Side-chain substitutions in a nanobody against a cold shock domain protein

The target was a cold shock domain-containing protein from Terriglobia.

Target sequence, possibly a single domain of the protein: MPAGEQGGSVVTYFEAKGFGFLRPDDGGRDIFFHVSRLTEGLATELRPGTRVLYELGMDRTGKMAASSVRIAPAE

Starting nanobody, numbered sequentially along the chain: QLQLVESGGGLVQAGGSLRLSCTASGSADLMGWFRQGPGKEREFVAVISDDSSIIYYVDSVKGRFTISRDNAKNTLYLQMNSLKSEDTAVYYCAAIRFTEPRFPFYWGKGTRVTVSS

The two are predicted to dock like this:
């Protein structure tokens, strides 16, 4: 994986509002994401348990939201 | 630019309750609370949508904290019950406008909550 990209899974996705939360594989705290940051895959694939790769935001607070999310490739 | 001002922080005994408020200078699509404990990174606590139809809490506060908003006053609330020493933190009000590019987070300056054992 590229530096800064991390593995996780979707906890929940609120389709009507276009946002959701993912859980890092390393057991960190839930990360907010907005569907406009989905770079690969379809929004209809965003369901609890869906595997994703994501990057954290790079502002001074750093880890507030995913700056990009993509549906993880199969195996 | 959207300005957010928190209030209601203070010192409270474990098991006690505290209510935080956050007044916004305008509307936002999503509002929420984050906190930063001593020596820790800022973490998500709770979020509420503009029509209050979607509310989401981090697991550690479910059943103890209640988020709400009063859109007529542009005010966000966090009712904190059954407080624990681990809830000690600076609590930040946050807001997101989905209509703006890059979806910037707007932040208040924080209000300190100290839970004594």
């Amino acid at each position: 994986m590229p530096a800064g990209e991390q593995g996780g899974s979707v906890v929940t996705y609120f389709e009507a509002k276009g946002f959701g939360f993912l859980r890092p594989d390393d057991g960190g705290r839930d990360i907010f994401f907005h569907v406009s940051r989905l770079t690969e895959g379809l929004a209809t694939e965003l369901r609890p348990g869906t595997r994703v790769l994501y990057e954290l935001g790079m502002d001074r607070t750093g880890k507030m939201a995913a700056s990009s999310v993509r549906i993880a490739p199969a195996e | 630019q959207l300005q957010l001002v928190e209030s209601g922080g203070g010192l409270v005994q474990a098991g006690g309750s505290l209510r935080l408020s956050c007044t916004a200078s305008g509307s936002a699509d999503l509002m929420g609370w984050f906190r930063q404990g001593p020596g820790k990174e800022r973490e998500f606590v709770a979020v509420i949508s503009d029509d209050s139809s979607i509310i989401y809490y981090v697991d550690s506060v479910k059943g103890r904290f209640t988020i709400s908003r009063d859109n007529a006053k542009n005010t966000l609330y966090l009712q904190m019950n059954s407080l624990k020493s681990e809830d000690t933190a600076v609590y930040y009000c946050a807001a997101i406008r989905f209509t703006e590019p890059r979806f910037p987070f707007y932040w208040g300056k924080g209000t300190r909550v100290t839970v004594s054992s």

Every structure and binding outcome described here was computed, and none was measured in an experiment.

Round 1 made the substitutions L30S and I96F in the starting nanobody, which served as the first reference. It had no reliable placement on the target, so neither Leu30 nor Ile96 had assignable contacts. The pair was predicted to impair binding and was dropped. The variant could not be placed reliably either, leaving no contacts to explain the result.

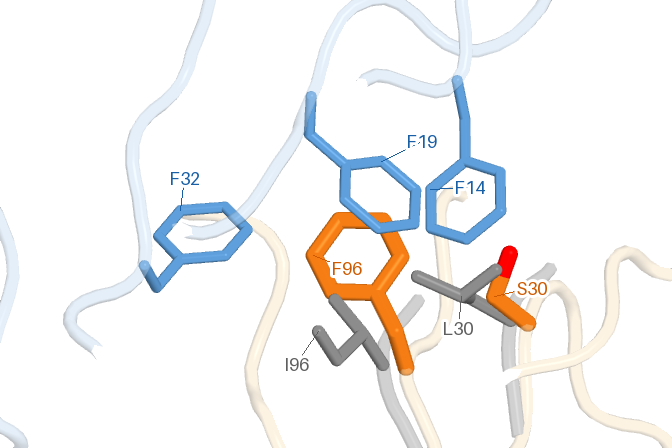
L30S and I96F near target Phe14, Phe19 and Phe32, with old side chains in gray, new ones in orange and target residues in blue. Throughout, dashed lines are the polar contacts of just the one model drawn; some don't hold up in repeat predictions, and the text doesn't count them.

Round 2 tried D50G, removing the acidic side chain of binder Asp50, whose partners were likewise undefined. Predicted binding was essentially unchanged, and the aspartate stayed. With the binding mode still uncertain, this said little about what the position could contribute to a formed interface.

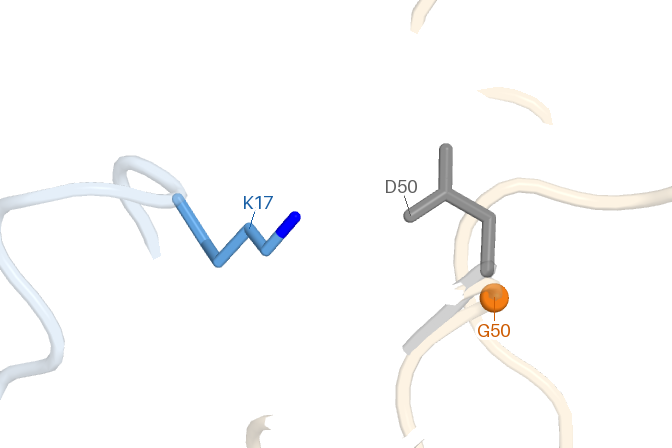
D50G beside target Lys17.

Round 3 combined F98L and R102D in the binder's third hypervariable loop, CDR3, where Phe98 and Arg102 had no established contacts. The modelled interface improved greatly, and the variant became the reference. The nanobody now took up a defined position, with Asp102 forming a salt bridge to target Arg37 and Leu98 grazing target Lys17, Phe19, Phe32 and His34. Reversing the charge plausibly turned repulsion from Arg37 into attraction, despite the like charge of target Asp59 nearby. The smaller leucine may also have eased the fit, so neither substitution could take sole credit.

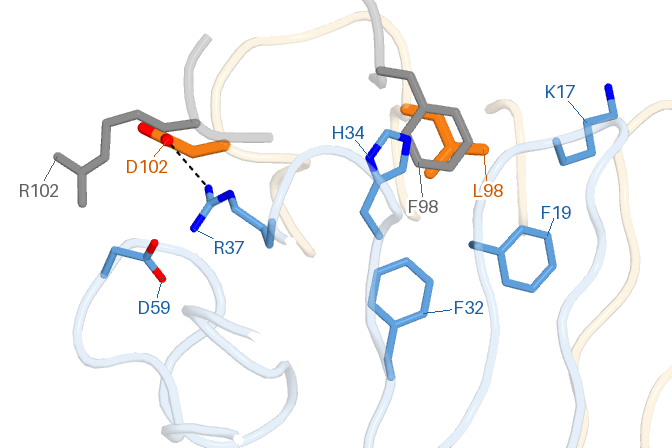
F98L and R102D with target Lys17, Phe19, Phe32, His34, Arg37 and Asp59.

Round 4 lengthened two acidic side chains through D50E and D102E. In the reference, binder Asp50 formed a salt bridge with target Lys17, as Asp102 did with target Arg37. The change was predicted to diminish binding, and both aspartates were retained. Glu102 still paired with Arg37, but Glu50 had no consistent partner. Since charge was conserved, the likely issue was reach: an extra methylene can carry a carboxylate out of position.

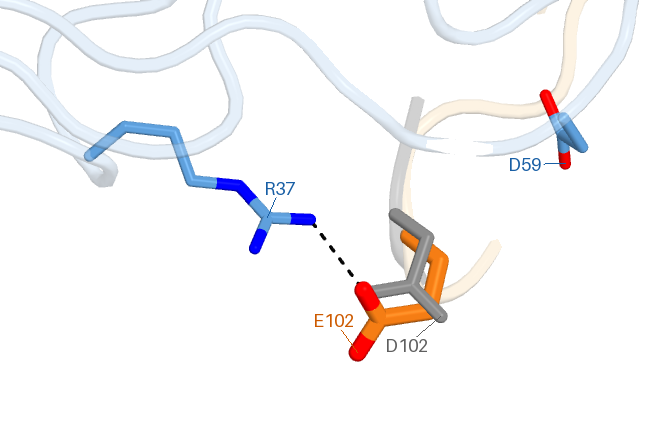
D102E with target Arg37 and Asp59.

Round 5 introduced P101L and F105Y into CDR3. Binder Pro101 made no persistent contact, while Phe105 rested against target Phe32, Met64 and Ala65. The modelled interface deteriorated sharply, and the reference stood. No dependable binding mode remained. A hydroxyl may have been unwelcome among those nonpolar neighbors, or losing the proline may have loosened the loop, but the two effects could not be separated.

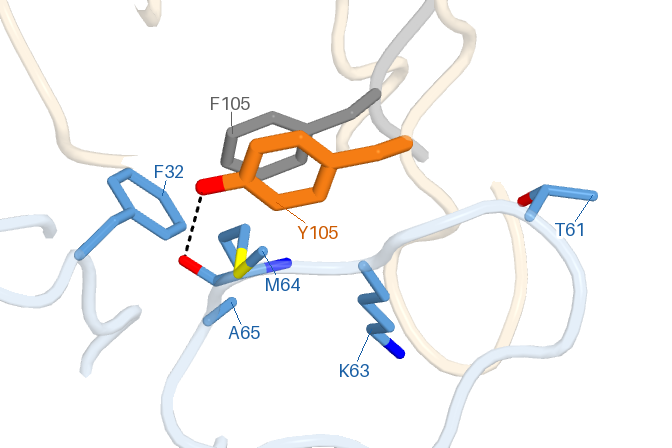
F105Y among target Phe32, Thr61, Lys63, Met64 and Ala65.

Round 6 paired L98Y with F103N. Binder Leu98 had only glancing contacts, whereas Phe103 lay against target His34, Ser36 and Arg37. Together they were predicted to impair binding severely, and neither was kept. Tyr98 met target Phe32 and His34, Asn103 held no regular contact, and the nanobody shifted. Binder Ser49 and Asp51 engaged target Lys17, but binder Tyr56 left target Val11 and binder Asp59 lost its salt bridge to target Arg23. Moving aromatic bulk from one part of the loop to another probably unseated these more distant contacts.

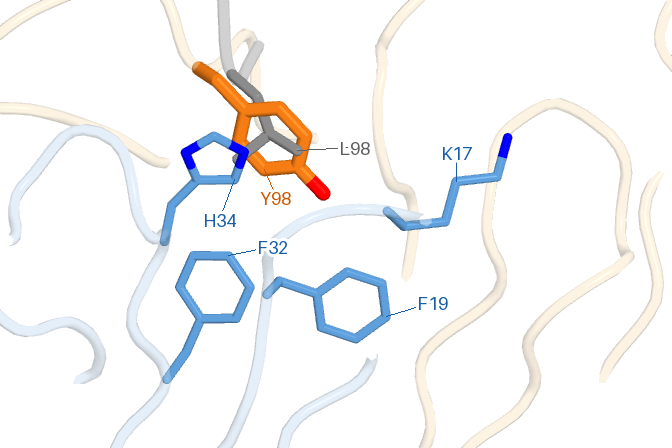
L98Y in superimposed models, with target Lys17, Phe19, Phe32 and His34.

Round 7 tested D50Q alone, replacing the binder aspartate that paired with target Lys17. This was predicted to diminish binding greatly, so Asp50 remained. The neutral, longer glutamine found no lasting contact. Alongside round 4, this suggested that a short acid suited Lys17 best. The indifference to glycine in round 2 had come in a nanobody with no settled position, where there may have been no salt bridge to lose.

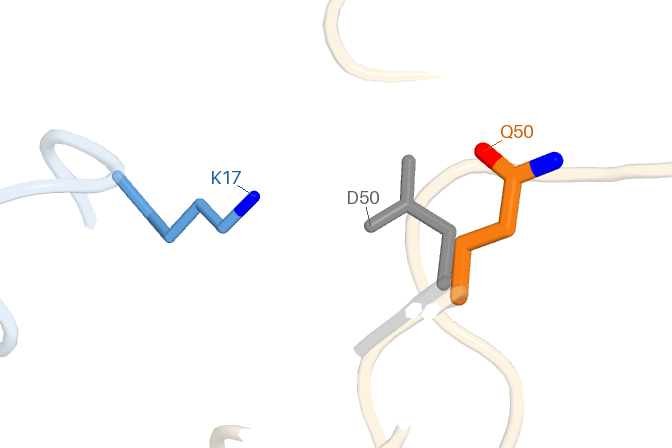
D50Q next to target Lys17.

Round 8 brought in S49E and P104M. Binder Ser49 only brushed target Lys17, and Pro104 had no regular partner. The result was a large deterioration of the modelled interface, and the pair was set aside. Glu49 formed a salt bridge with Lys17 and Met104 lay against target Arg60. However, binder Asp50 lost its own bridge to Lys17, Ile54 parted from target Phe19, and Phe105 from target Met64. The added acid may have competed for a lysine that was already paired, so that new contacts came at the expense of existing ones.

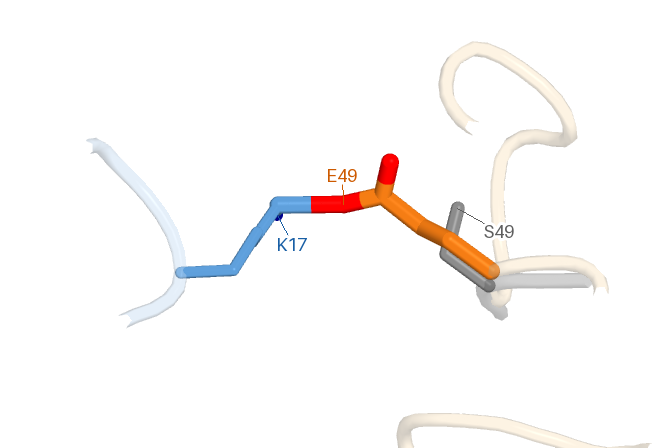
S49E alongside target Lys17.

Round 9 applied D102E and F105W, at the binder's salt bridge to target Arg37 and its contact with target Phe32, Met64 and Ala65. The combination was predicted to impair binding heavily and went no further. Glu102 now only skimmed Arg37, and Trp105 kept Phe32 alone. Binder Asp51 gained a bridge to target Lys17, while Tyr56 lost target Phe14. Because Glu102 had held its bridge in round 4, the bulky indole was a plausible source of the disruption, although it was not tested alone.

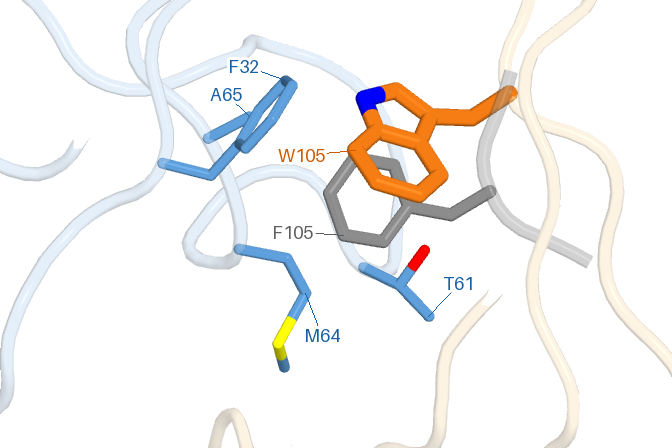
F105W with target Phe32, Thr61, Met64 and Ala65.

Round 10 made the single substitution Y56V. Binder Tyr56 covered Val11, Thr12, Phe14 and Phe21 on the target's strands. The modelled interface deteriorated markedly, and tyrosine stayed in the reference. Valine reached only the two phenylalanines, and binder Arg42, Phe105 and Trp107 all lost contact with target Met64. A broad ring seemed necessary to span this patch, and perhaps to hold the rest of the nanobody at a suitable angle.

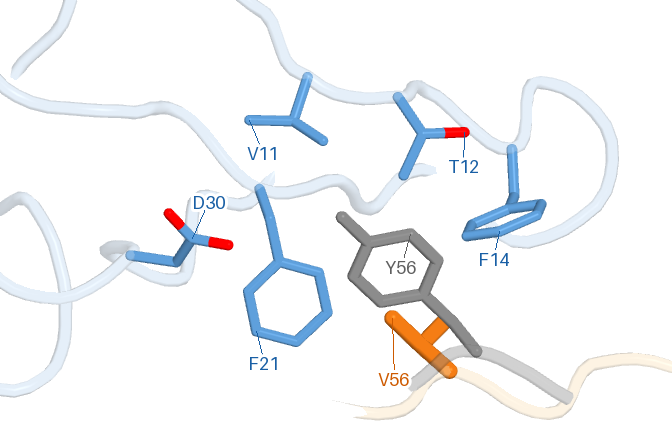
Y56V with target Val11, Thr12, Phe14, Phe21 and Asp30.

Round 11 joined S49R to E100L. Binder Ser49 sat just within reach of target Lys17, and Glu100 had no stable contact. These substitutions were predicted to diminish binding drastically and were discarded. The variant could not be positioned with any certainty. An arginine beside Lys17 would be expected to repel it, and removing an acid made the binder more positive still toward a site bearing several basic residues, though no contacts were available to support either idea.

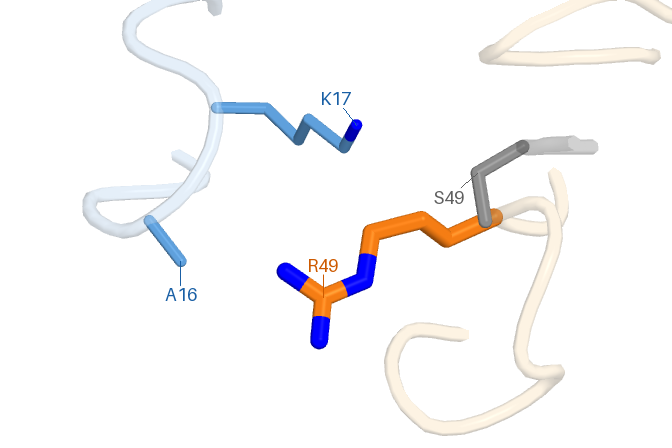
S49R near target Ala16 and Lys17.

Round 12 tried P104R by itself, at a CDR3 proline with no sustained target contact. It was predicted to boost binding and was carried into the new reference. Arg104 had no sustained contact either, but target Ser36 gained hydrogen bonds from the backbone of binder Pro101 and from Asp102, while binder Phe105 lost target Met64. The benefit was probably indirect, with release of the proline's backbone constraint letting neighboring residues settle against Ser36.

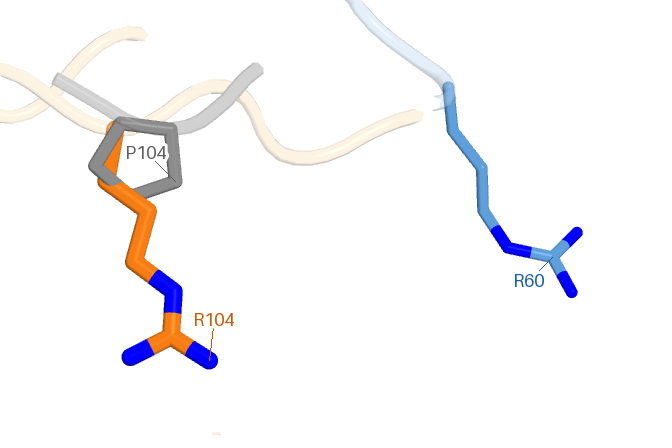
P104R near target Arg60.

Round 13 combined I54W and L98Q. Binder Ile54 nestled among target Phe14, Lys17 and Phe19, and Leu98 by now leaned on the same lysine. The modelled interface deteriorated severely, leaving the reference as it was. The nanobody no longer had a well-defined placement. Tryptophan may have been too large for the isoleucine's space, and glutamine may have been a poorer match for the hydrocarbon stem of Lys17, but either could have dominated.

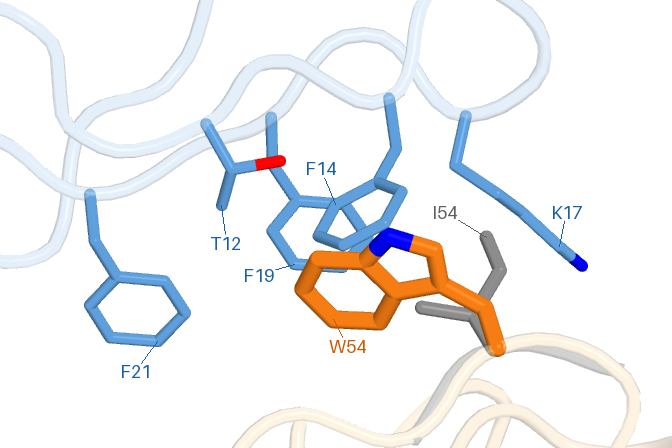
I54W in superimposed models, with target Thr12, Phe14, Lys17, Phe19 and Phe21.

Round 14 tested Y56W with I96L. Binder Tyr56 covered its strand patch and now also hydrogen-bonded to target Asp30, while Ile96 touched target Phe32. The pair was predicted to impair binding greatly and was not adopted. No trustworthy binding mode emerged. Both substitutions preserved the general chemical class, which pointed to shape as the likely problem, whether the larger ring or the shifted branch point.

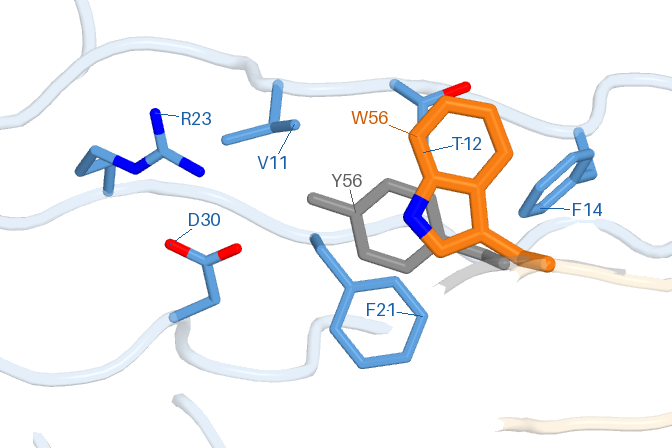
Y56W with target Val11, Thr12, Phe14, Phe21, Arg23 and Asp30.

Round 15 made Y56F and P101N. Binder Tyr56 supplied the ring contacts and the hydrogen bond to target Asp30, and the Pro101 backbone bonded to target Ser36. The modelled interface improved, and both substitutions entered the reference. Phe56 retained target Val11, Thr12, Phe14 and Phe21 without the hydrogen bond, and Asn101 lightly contacted target Ser36 and Arg37. Binder Thr99 gained a backbone hydrogen bond to target His34, as Asp102 lost its bond to Ser36. The ring apparently mattered more than the hydroxyl at position 56. A small CDR3 adjustment may have supplied the gain, but neither substitution was isolated.

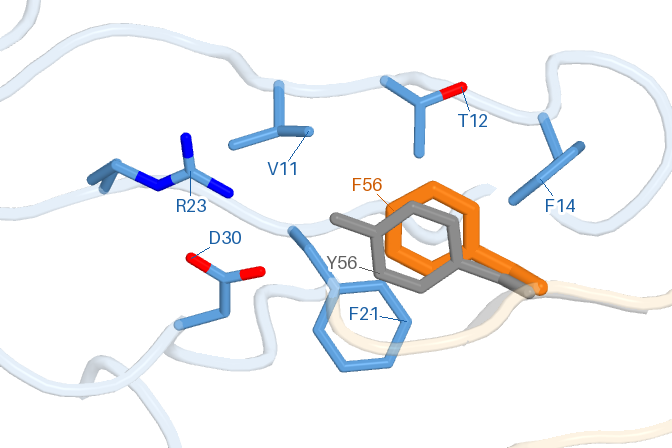
Y56F among target Val11, Thr12, Phe14, Phe21, Arg23 and Asp30.

Round 16 altered the first hypervariable loop with D29A and L30R. Binder Asp29 made marginal contact with target Lys17, and Leu30 lay against target Phe19. The changes were predicted to diminish binding sharply, and the reference was retained. The variant's position on the target became uncertain. As in round 11, an acid had been removed and an arginine added near Lys17, so unfavorable charge was a reasonable suspect, along with loss of a nonpolar partner for Phe19.

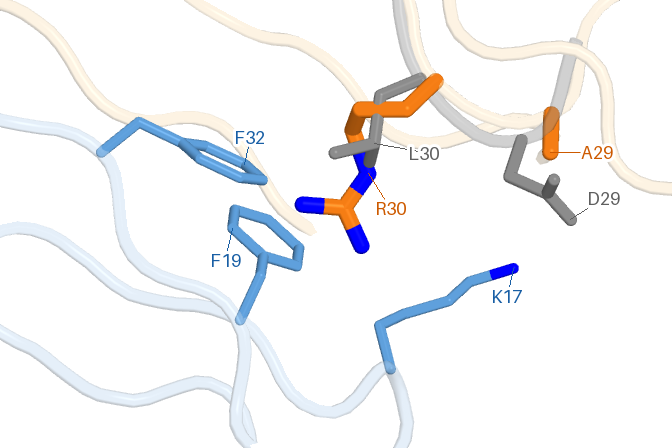
D29A and L30R in superimposed models, with target Lys17, Phe19 and Phe32.

Round 17 coupled I54V with F103M. Binder Ile54 contacted target Phe14, Lys17 and Phe19, while Phe103 sat among target Phe32, His34, Arg37 and Ala65. The modelled interface deteriorated greatly, and both were rejected. Val54 kept the same partners, and Met103 exchanged Arg37 for target Thr61. Binder Leu98 moved from Lys17 to His34 and Thr99 lost its backbone bond to His34. New contacts from binder Leu30 to Phe32 and Asp51 to Lys17 evidently did not compensate. Flexible methionine may have braced CDR3 less well than a flat ring, although looser packing by valine could also have contributed.

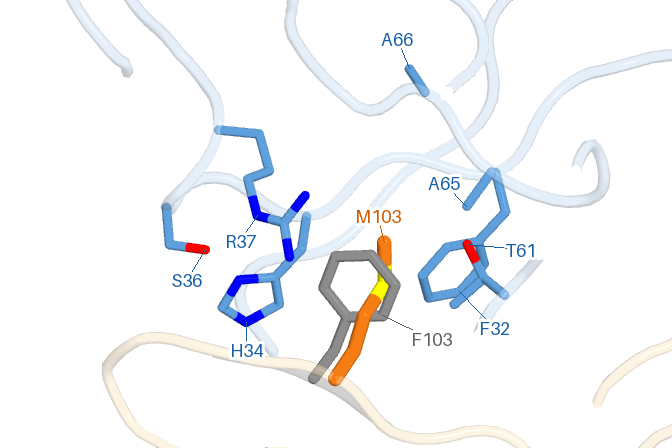
F103M with target Phe32, His34, Ser36, Arg37, Thr61 and Ala65.

Round 18 introduced F56Y and T99S. Binder Phe56 spanned the strand patch, and Thr99 had its backbone hydrogen bond to target His34. The modelled interface was about as good as before, and the reference did not change. Tyr56 recovered the bond to target Asp30, and Ser99 preserved the one to His34, as expected of an interaction made through the main chain. Unless the two effects cancelled, the hydroxyl offered little net benefit, perhaps because its bond only repaid the cost of shedding water.

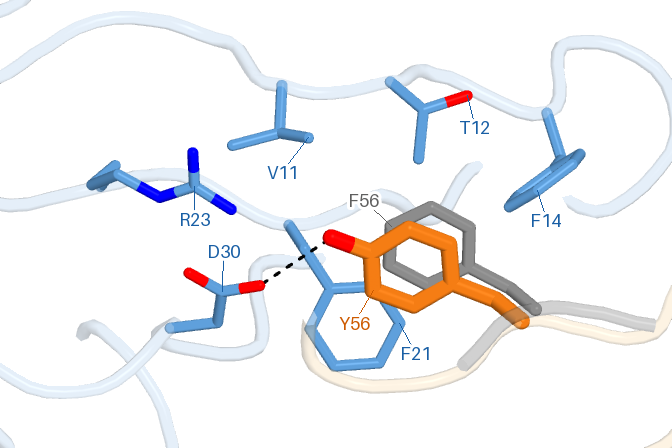
F56Y beside target Val11, Thr12, Phe14, Phe21, Arg23 and Asp30.

Round 19 tried L30I and F103Y, where binder Leu30 met target Phe19 and Phe103 met target Phe32, His34, Arg37 and Ala65. This was predicted to impair binding, and neither substitution was taken forward. Both new residues kept those partners, but binder Arg42 lost a backbone hydrogen bond to target Arg29. The local contacts did not explain the decline, though the distant loss hinted at a subtle change in seating.

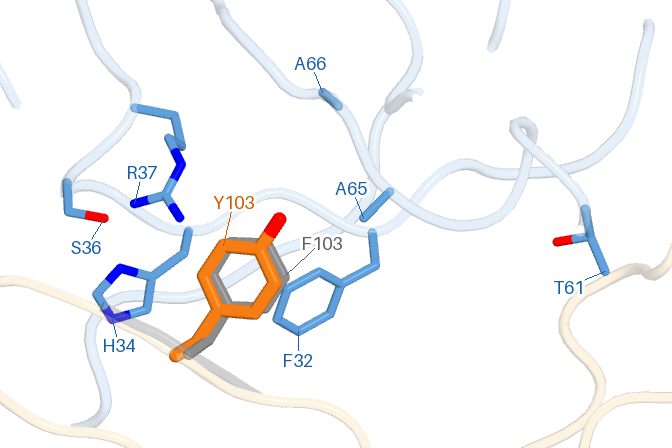
F103Y with target Phe32, His34, Ser36, Arg37, Thr61 and Ala65.

The best design overall was the reference from round 15, carrying Y56F, F98L, P101N, R102D and P104R. It had a confidently modelled interface and was predicted to bind far better than the starting nanobody.

Final sequence: QLQLVESGGGLVQAGGSLRLSCTASGSADLMGWFRQGPGKEREFVAVISDDSSIIFYVDSVKGRFTISRDNAKNTLYLQMNSLKSEDTAVYYCAAIRLTENDFRFYWGKGTRVTVSS

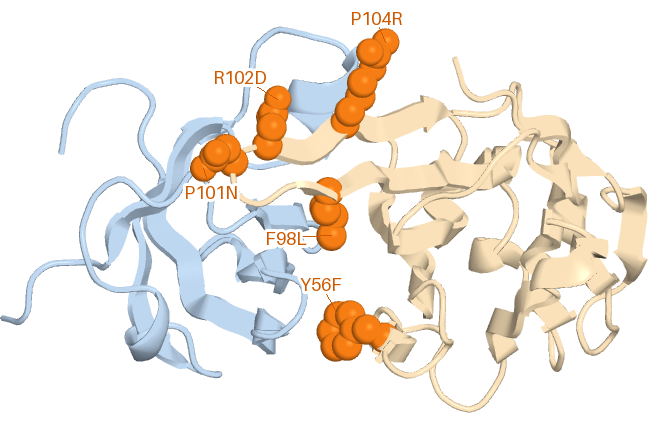
The whole final complex, with the target in pale blue, the binder in pale orange and side chains that differ from the start as orange spheres.

The predictions favored a binder that covered the target's exposed aromatic strands with closely fitted nonpolar side chains. Binder position 56 called for phenylalanine or tyrosine over target Val11, Thr12, Phe14 and Phe21. Binder Ile54 and Leu30 covered target Phe19, while Ile96, Phe103 and Phe105 gathered around target Phe32, with Phe103 also reaching His34 and Arg37. Binder Leu98 rested on target Lys17. Apart from position 56, these preferences came from paired substitutions and were less certain. The framework added contacts that were never varied: binder Phe44 and Val47 against target Phe21, binder Phe34, Arg42 and Trp107 against target Met64, and binder Arg42 and Glu43 at target Arg29.

Around that core, the predictions favored short acids facing the target's basic residues, with binder Asp50 at Lys17, Asp102 at Arg37 and the unvaried Asp59 at Arg23. They also favored arginine over proline at binder position 104, and a CDR3 able to hydrogen-bond to target His34 or Ser36. They argued against lengthening or neutralizing Asp50 in the formed interface and against shrinking position 56 to valine. On the evidence of paired changes, they also disfavored added positive charge near target Lys17, a second acid at binder position 49, tryptophan at positions 54, 56 or 105, and replacement of the plain phenyl rings at 103 and 105.